Shaping a minibinder for a CENP-V/GFA domain protein

The target is a CENP-V/GFA domain-containing protein from a Gammaproteobacteria bacterium, and the sequence used here may be just one domain of it.

Target sequence: MNQQVHEGGCLCGAVRYKVTGEPFRANICHCRACQKRSGSSFGISTYFREEQVEFNRGERRVYRYQSDESGRFGNMEFCASCGGTVTWTAEFFPGARGIAGGSFDDPDWFEIKNHGWARSAQQRTCFPDDVEVFQQAIPPPST

The site combines strand residues F24, R25, R49, R72 and A96 with two loop stretches, E91 to P94 and the proline-rich tail from I138 to T143.

The starting minibinder has 74 residues: GFAEMLRELSDEELVRYAVFFYEVPLSAEAFAEFARELFRRFEEDPEARRELSPEDIELIERGLREVEEEERRQ

Co-folded model of the target and the binder:
Amino acid sequence: MNQQVHEGGCLCGAVRYKVTGEPFRANICHCRACQKRSGSSFGISTYFREEQVEFNRGERRVYRYQSDESGRFGNMEFCASCGGTVTWTAEFFPGARGIAGGSFDDPDWFEIKNHGWARSAQQRTCFPDDVEVFQQAIPPPST
Amino acid sequence: GFAEMLRELSDEELVRYAVFFYEVPLSAEAFAEFARELFRRFEEDPEARRELSPEDIELIERGLREVEEEERRQ
């Protein structure tokens, strides 16, 4: 088996996970919800099939979130001890698991291919030349 | 819920998500929900099919047949 394993977790180490293989989507989102949930300039999202992800320990609590823009629900999951948001699911991606890109032990292993909601980006933001930048939602994948 | 979200999608979005769920495979159940909603729309408006990629529709038709055959085996 040639697929690599990547590990990560929350700040305090109580929640730990492993992912096997590549994400089917990796992006940066500049929407206000991602800014608020992260307390940062943007959110870094990696998406995997649920079977690629294994949570080994730690209690996670869930915050069910509804987008004001789309009306769609997500479930943000954070460490019960330190509050670190490490993972989530989204109603629109059943079977998928989101992992916060900054929660990996090595956060540089995945490639960011696009940015979404750039119209909401903080004023000091610069965008790399080699990514796709969308002013609104990142569109559904094309075949 | 999920069914209500599907009704909000354009026909093109629905096709793109159905193809995506088939190819990545996230959930056979979710793929089938996207596919069934698309074909329900075709029953109500047969002309909607003309405005969409025939290749994508054929792939979705094959995918749905596969899912329904698997359901019958269970």

All structures and outcomes below are predictions from a structural model, and none has been verified by experiment. Each design makes one swap in the working design, the best so far, and is compared with it. At the outset, the model cannot place the binder on the target with confidence.

The first design, L9H, ranks worse. It puts a more polar ring in place of a leucine in a binder loop. Neither version has a reliable pose, so there are no contacts to explain the loss.

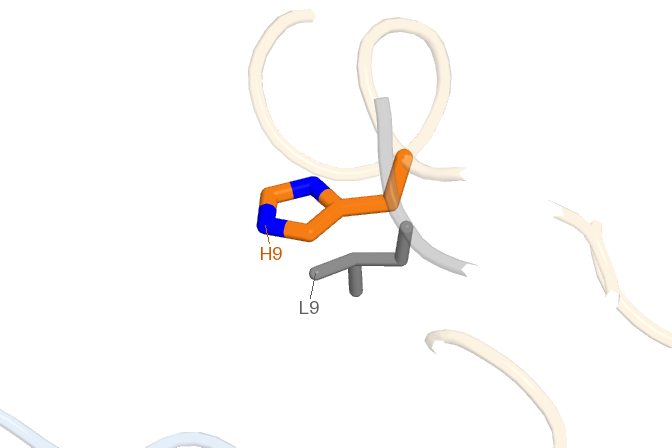
L9H, with the old binder laid onto the new pose and no target residue near enough to draw; close-ups show the old side chain in gray, the new one in orange and target residues in blue. Dashes in these pictures mark polar contacts in a single prediction; the text counts only contacts that most of the models share.

F2Y, in helix 1, brings a predicted gain, and the binder now settles into a defined pose. Y2 rests against target F92 and P94 and hydrogen bonds to the backbone of F92. Tyrosine keeps the aromatic ring and adds a hydroxyl, which may help fix its position on this loop. This becomes the working design.

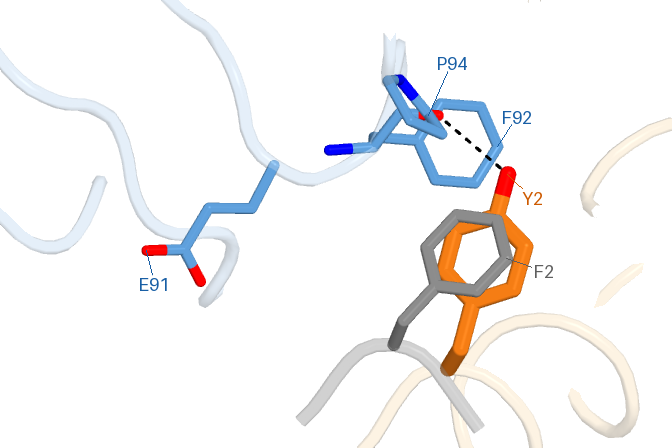
F2Y with target E91, F92 and P94.

L9H, tried again with Y2 present, ranks far worse. The leucine only grazes target R72 and F92, yet with histidine the pose becomes uncertain. Leucine may be supporting the binder's own fold as well as the edge of the interface.

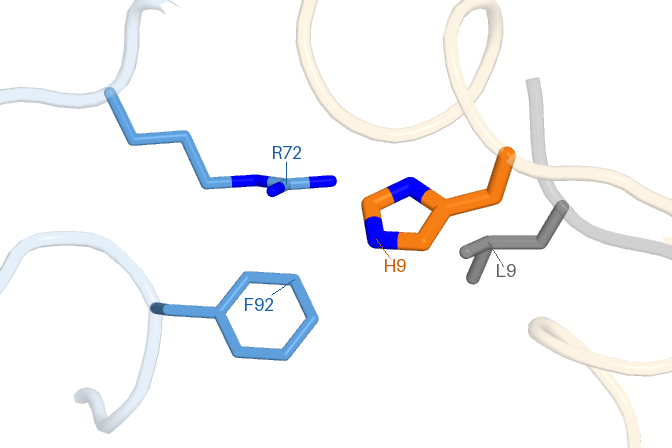
L9H with target R72 and F92.

With F34M, in helix 3, predicted affinity increases sharply. F34 lay against target F92, whereas the methionine hardly reaches it. Elsewhere, binder M5 picks up target E91, and binder L26 loses contact with target R49 and F93. These changes do not readily explain the gain, though a slimmer, flexible side chain might let the helices seat better. M34 joins Y2 in the working design.

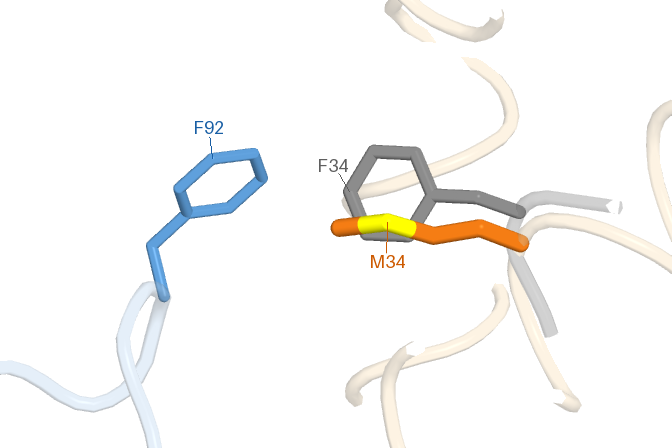
F34M with target F92.

F20W, in helix 2, ranks better. The phenylalanine touched target F24 and P141, and tryptophan keeps both while reaching R25, F93 and P140. Its broader ring plausibly fills the space between the target's strand, loop and tail. Binder R16 also comes to rest on target S142, while binder F21 loses target P94. W20 is carried forward with Y2 and M34.

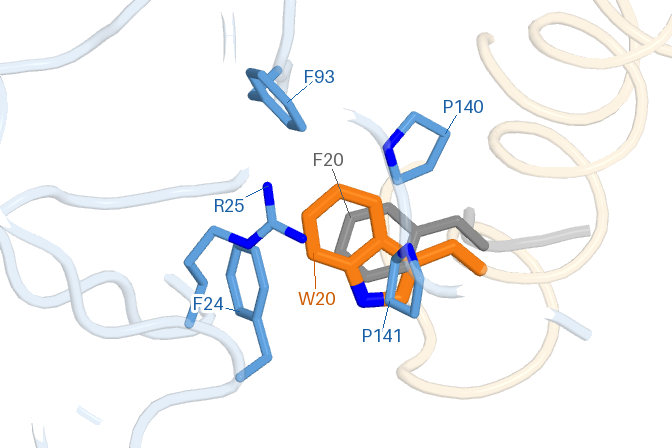
F20W with target F24, R25, F93, P140 and P141.

L26E gives a large predicted loss. This binder loop leucine sits on target F24, and with glutamate the model no longer finds a dependable pose. A carboxylate is costly to bury against an aromatic ring, and target R49 nearby apparently cannot compensate.

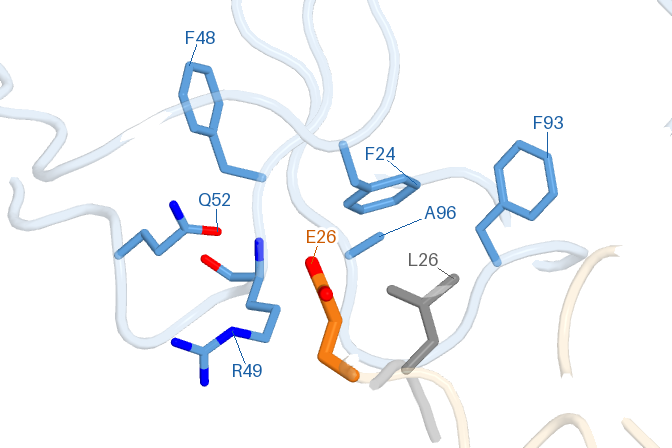
L26E with target F24, F48, R49, Q52, F93 and A96.

D56A, in helix 5, leaves predicted affinity about the same. The aspartate touches and hydrogen bonds to target T143, which alanine only brushes, and the bond from binder R16 to target S142 also disappears. These polar links at the tip of the tail seem to add little, perhaps because water can replace them. The working design keeps D56.

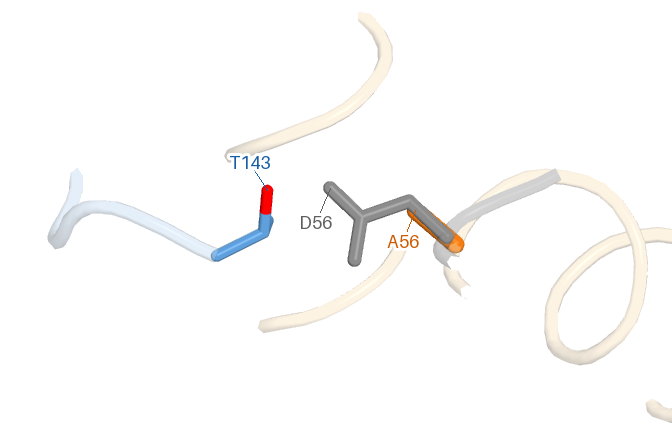
D56A with target T143.

For Y2R, predicted affinity decreases. Arginine still lies on target P94 but gives up both the packing on F92 and the bond to its backbone. Binder P25 gains packing and a backbone hydrogen bond with target R49, without making up the difference. Considering phenylalanine too, position 2 seems best served by a ring and a hydrogen-bonding group together.

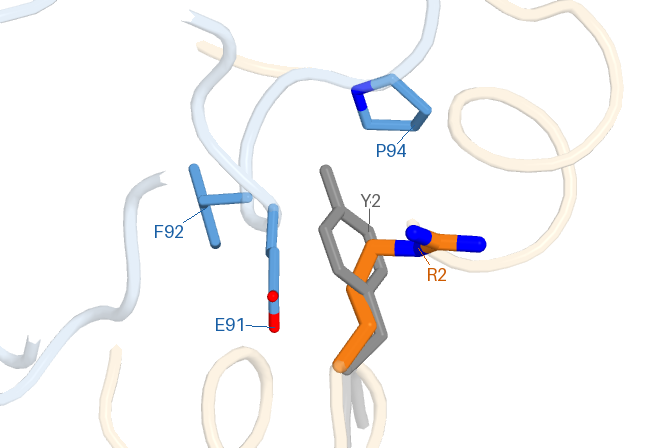
Y2R with target E91, F92 and P94.

V24A, in helix 2, ranks far worse. The binder's valine nestles against target F24 and R49, while alanine makes no lasting contact. Binder R16 also lets go of target S142. A lone methyl group is probably too short to cover this patch.

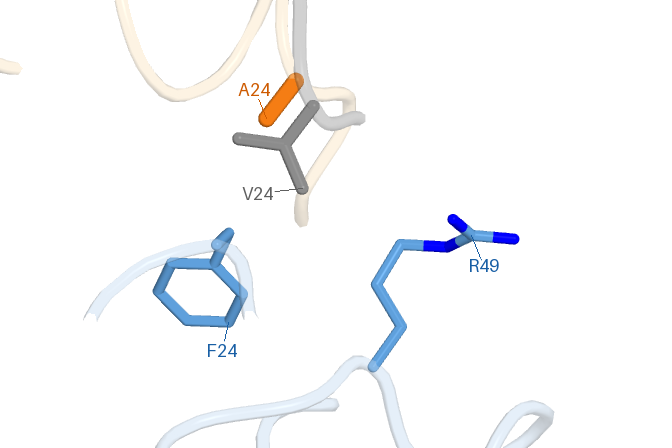
V24A with target F24 and R49.

After A30N, in helix 3, predicted affinity decreases steeply. The alanine sits against target P94, and with asparagine the binder's placement becomes uncertain. The likely problem is a larger side chain in a tight space, here with a polar amide facing a nonpolar ring.

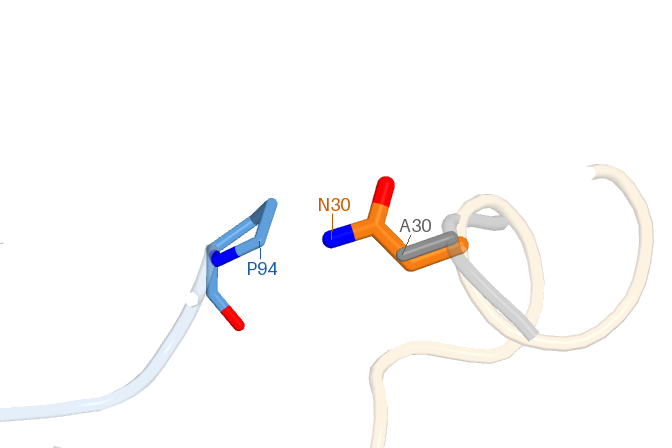
A30N, laid onto the earlier design's pose, with target P94.

P25G makes no real difference to the ranking. In this binder loop, proline and glycine both just skim target R49, and binder F21 regains target P94 in the new design. The proline's rigidity appears dispensable, but with no predicted gain, P25 stays.

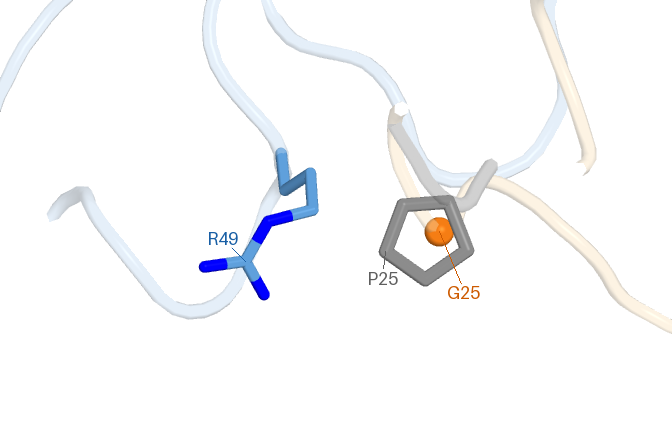
P25G with target R49.

L6Y, in helix 1, produces a large predicted loss. The leucine has only a glancing contact with target F92, and the tyrosine version has no trustworthy pose. The bulkier ring may crowd that loop or the binder's own core, though the contacts cannot say which.

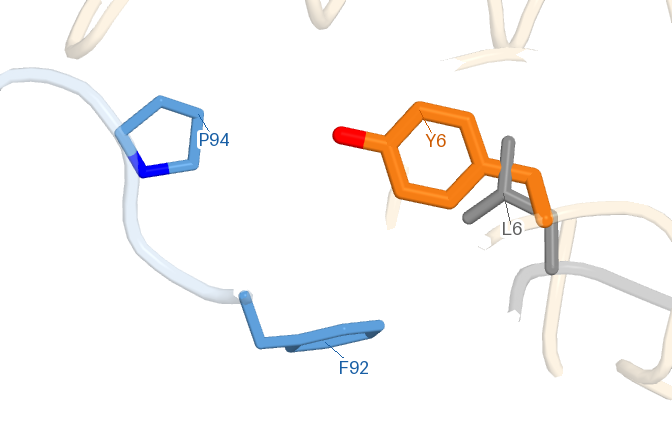
L6Y with target F92 and P94.

R16N, in helix 2, ranks far worse. The arginine lies along target P140 and S142, hydrogen bonding to S142 and to the backbone of P140 and P141. With asparagine, the model loses confidence in the pose. Proline backbones offer carbonyl oxygens but no NH, which suits a long donor like arginine, and asparagine probably falls short. Since D56A lost the S142 bond at little cost, the backbone bonds may be the more valuable ones.

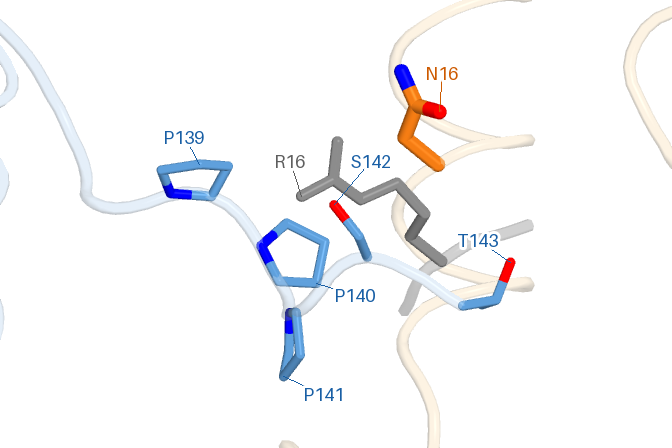
R16N, laid onto the earlier design's pose, with target P139 through T143.

F21H, also in helix 2, sharply decreases predicted affinity. The phenylalanine packs against target F93, and histidine leaves the binding position unresolved. Although aromatic, histidine is smaller and more polar, and likely a poor partner for this greasy surface.

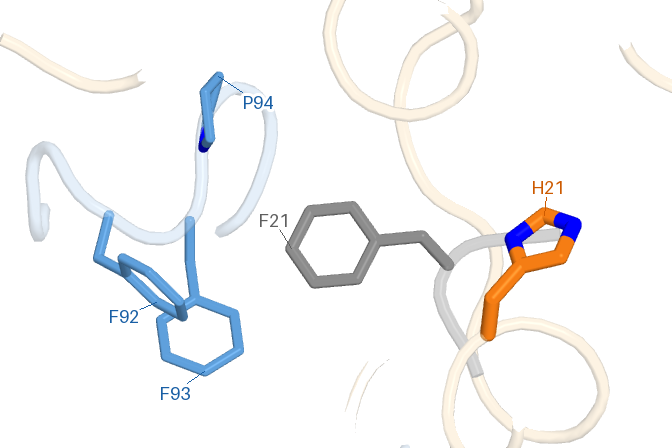
F21H, laid onto the earlier design's pose, with target F92, F93 and P94.

Y17R leads to a large predicted loss. From helix 2, the tyrosine spans target F92, F93 and P140, and the arginine version has no clear placement. A broad, neutral ring appears to suit these hydrophobic neighbors much better than a flexible charged chain, especially with target R72 close by.

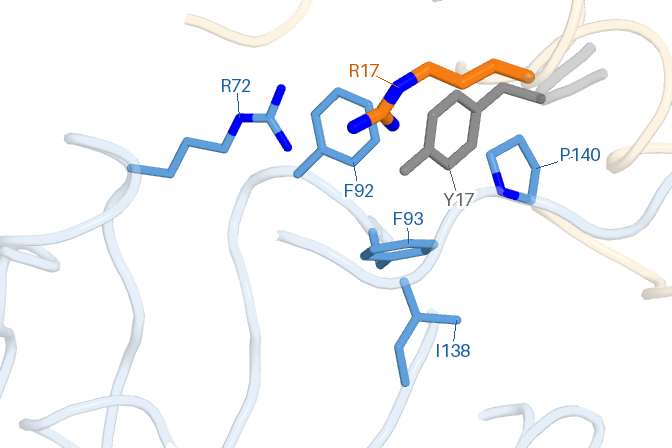
Y17R, laid onto the earlier design's pose, with target R72, F92, F93, I138 and P140.

L9M ranks far worse. In the current working design L9 rests on target F92, and so does the methionine. The losses are elsewhere: binder R16 parts from target S142, and binder V24 from target R49. Together with the histidine results, this suggests that leucine's branched, nonpolar shape helps position the rest of the binder.

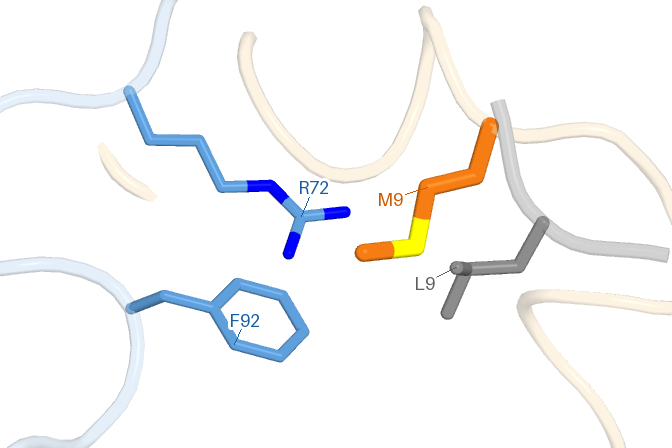
L9M with target R72 and F92.

With F21L, predicted affinity decreases greatly. Leucine scarcely reaches target F93, where phenylalanine was packed. Binder L26 gains target R49 and G95, but binder R16, V24 and D56 lose their packing on target S142, R49 and T143, respectively. As histidine also ranked far worse, this position seems to need both the size and the nonpolar face of a phenyl ring.

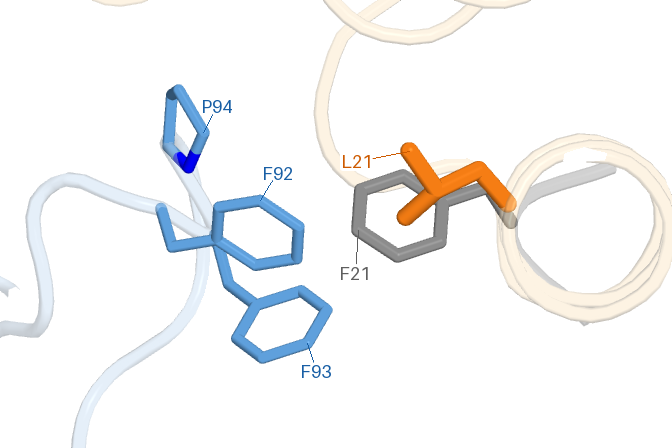
F21L with target F92, F93 and P94.

A30V comes with a large predicted loss. Valine touches target P94 just as alanine does, but binder S27 loses that proline and binder R16 loses its packing on target S142. Polar asparagine and nonpolar valine both fare poorly here, which points to size as the likely limit. Valine is also less comfortable in a helix.

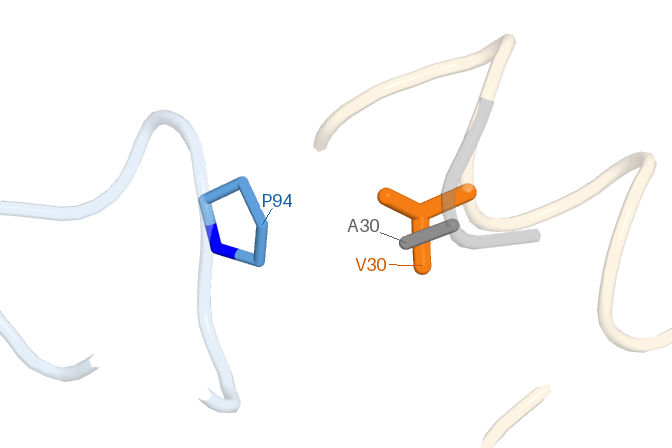
A30V with target P94.

V24E ranks far worse. Glutamate keeps the valine's contact with target F24 but loses R49, with no salt bridge appearing despite the opposite charges. Binder R16 again loses its packing on target S142. Taken with alanine, this suggests a need for nonpolar bulk of about valine's size.

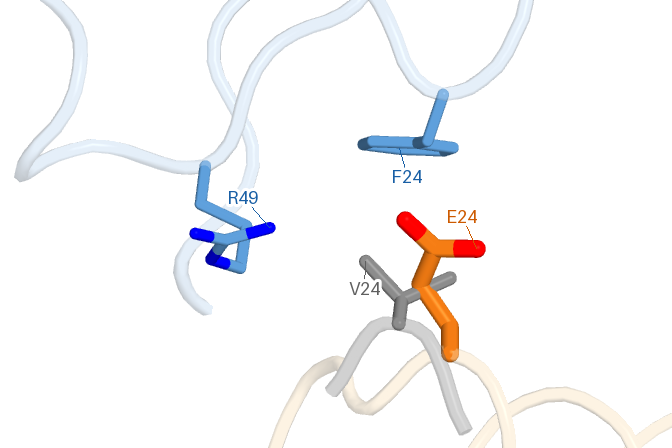
V24E with target F24 and R49.

The best design overall carries F2Y/F20W/F34M. It ranks far better than the start, and its predicted interface is confident.

Final sequence: GYAEMLRELSDEELVRYAVWFYEVPLSAEAFAEMARELFRRFEEDPEARRELSPEDIELIERGLREVEEEERRQ

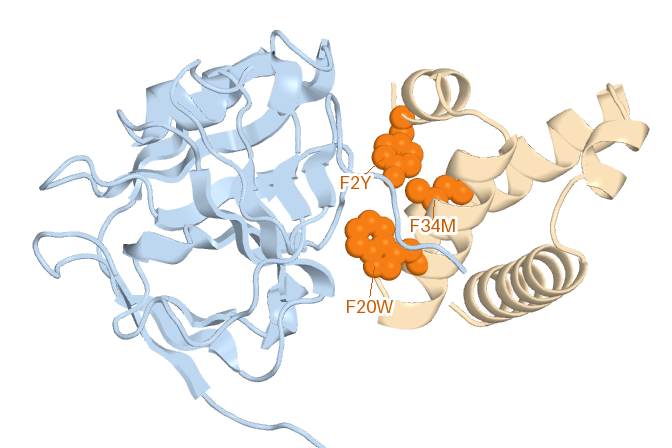
The final complex, with the target in pale blue, the binder in pale orange and side chains that differ from the start as orange spheres.

The predictions favor a binder that covers the target's F92 to P94 loop and the neighboring tail prolines with well-fitted aromatic rings. Helix 2 carries much of this, with Y17 across target F92, F93 and P140, W20 between the strand, loop and tail, and F21 on target F93. Binder Y2 adds a ring and a backbone hydrogen bond at target F92, and binder R16 supplies a long donor for the tail's backbone.

Around these, the model prefers nonpolar side chains of particular sizes: binder V24 and L26 on target F24, leucines at 6 and 9 near target F92, a small alanine at 30 against target P94, and methionine over phenylalanine at 34. Binder positions 25 and 56 look more forgiving. The swaps to avoid, by these predictions, put charge on the hydrophobic patches, add bulk at 6 or 30, or shorten the side chain at 16, 21 or 24.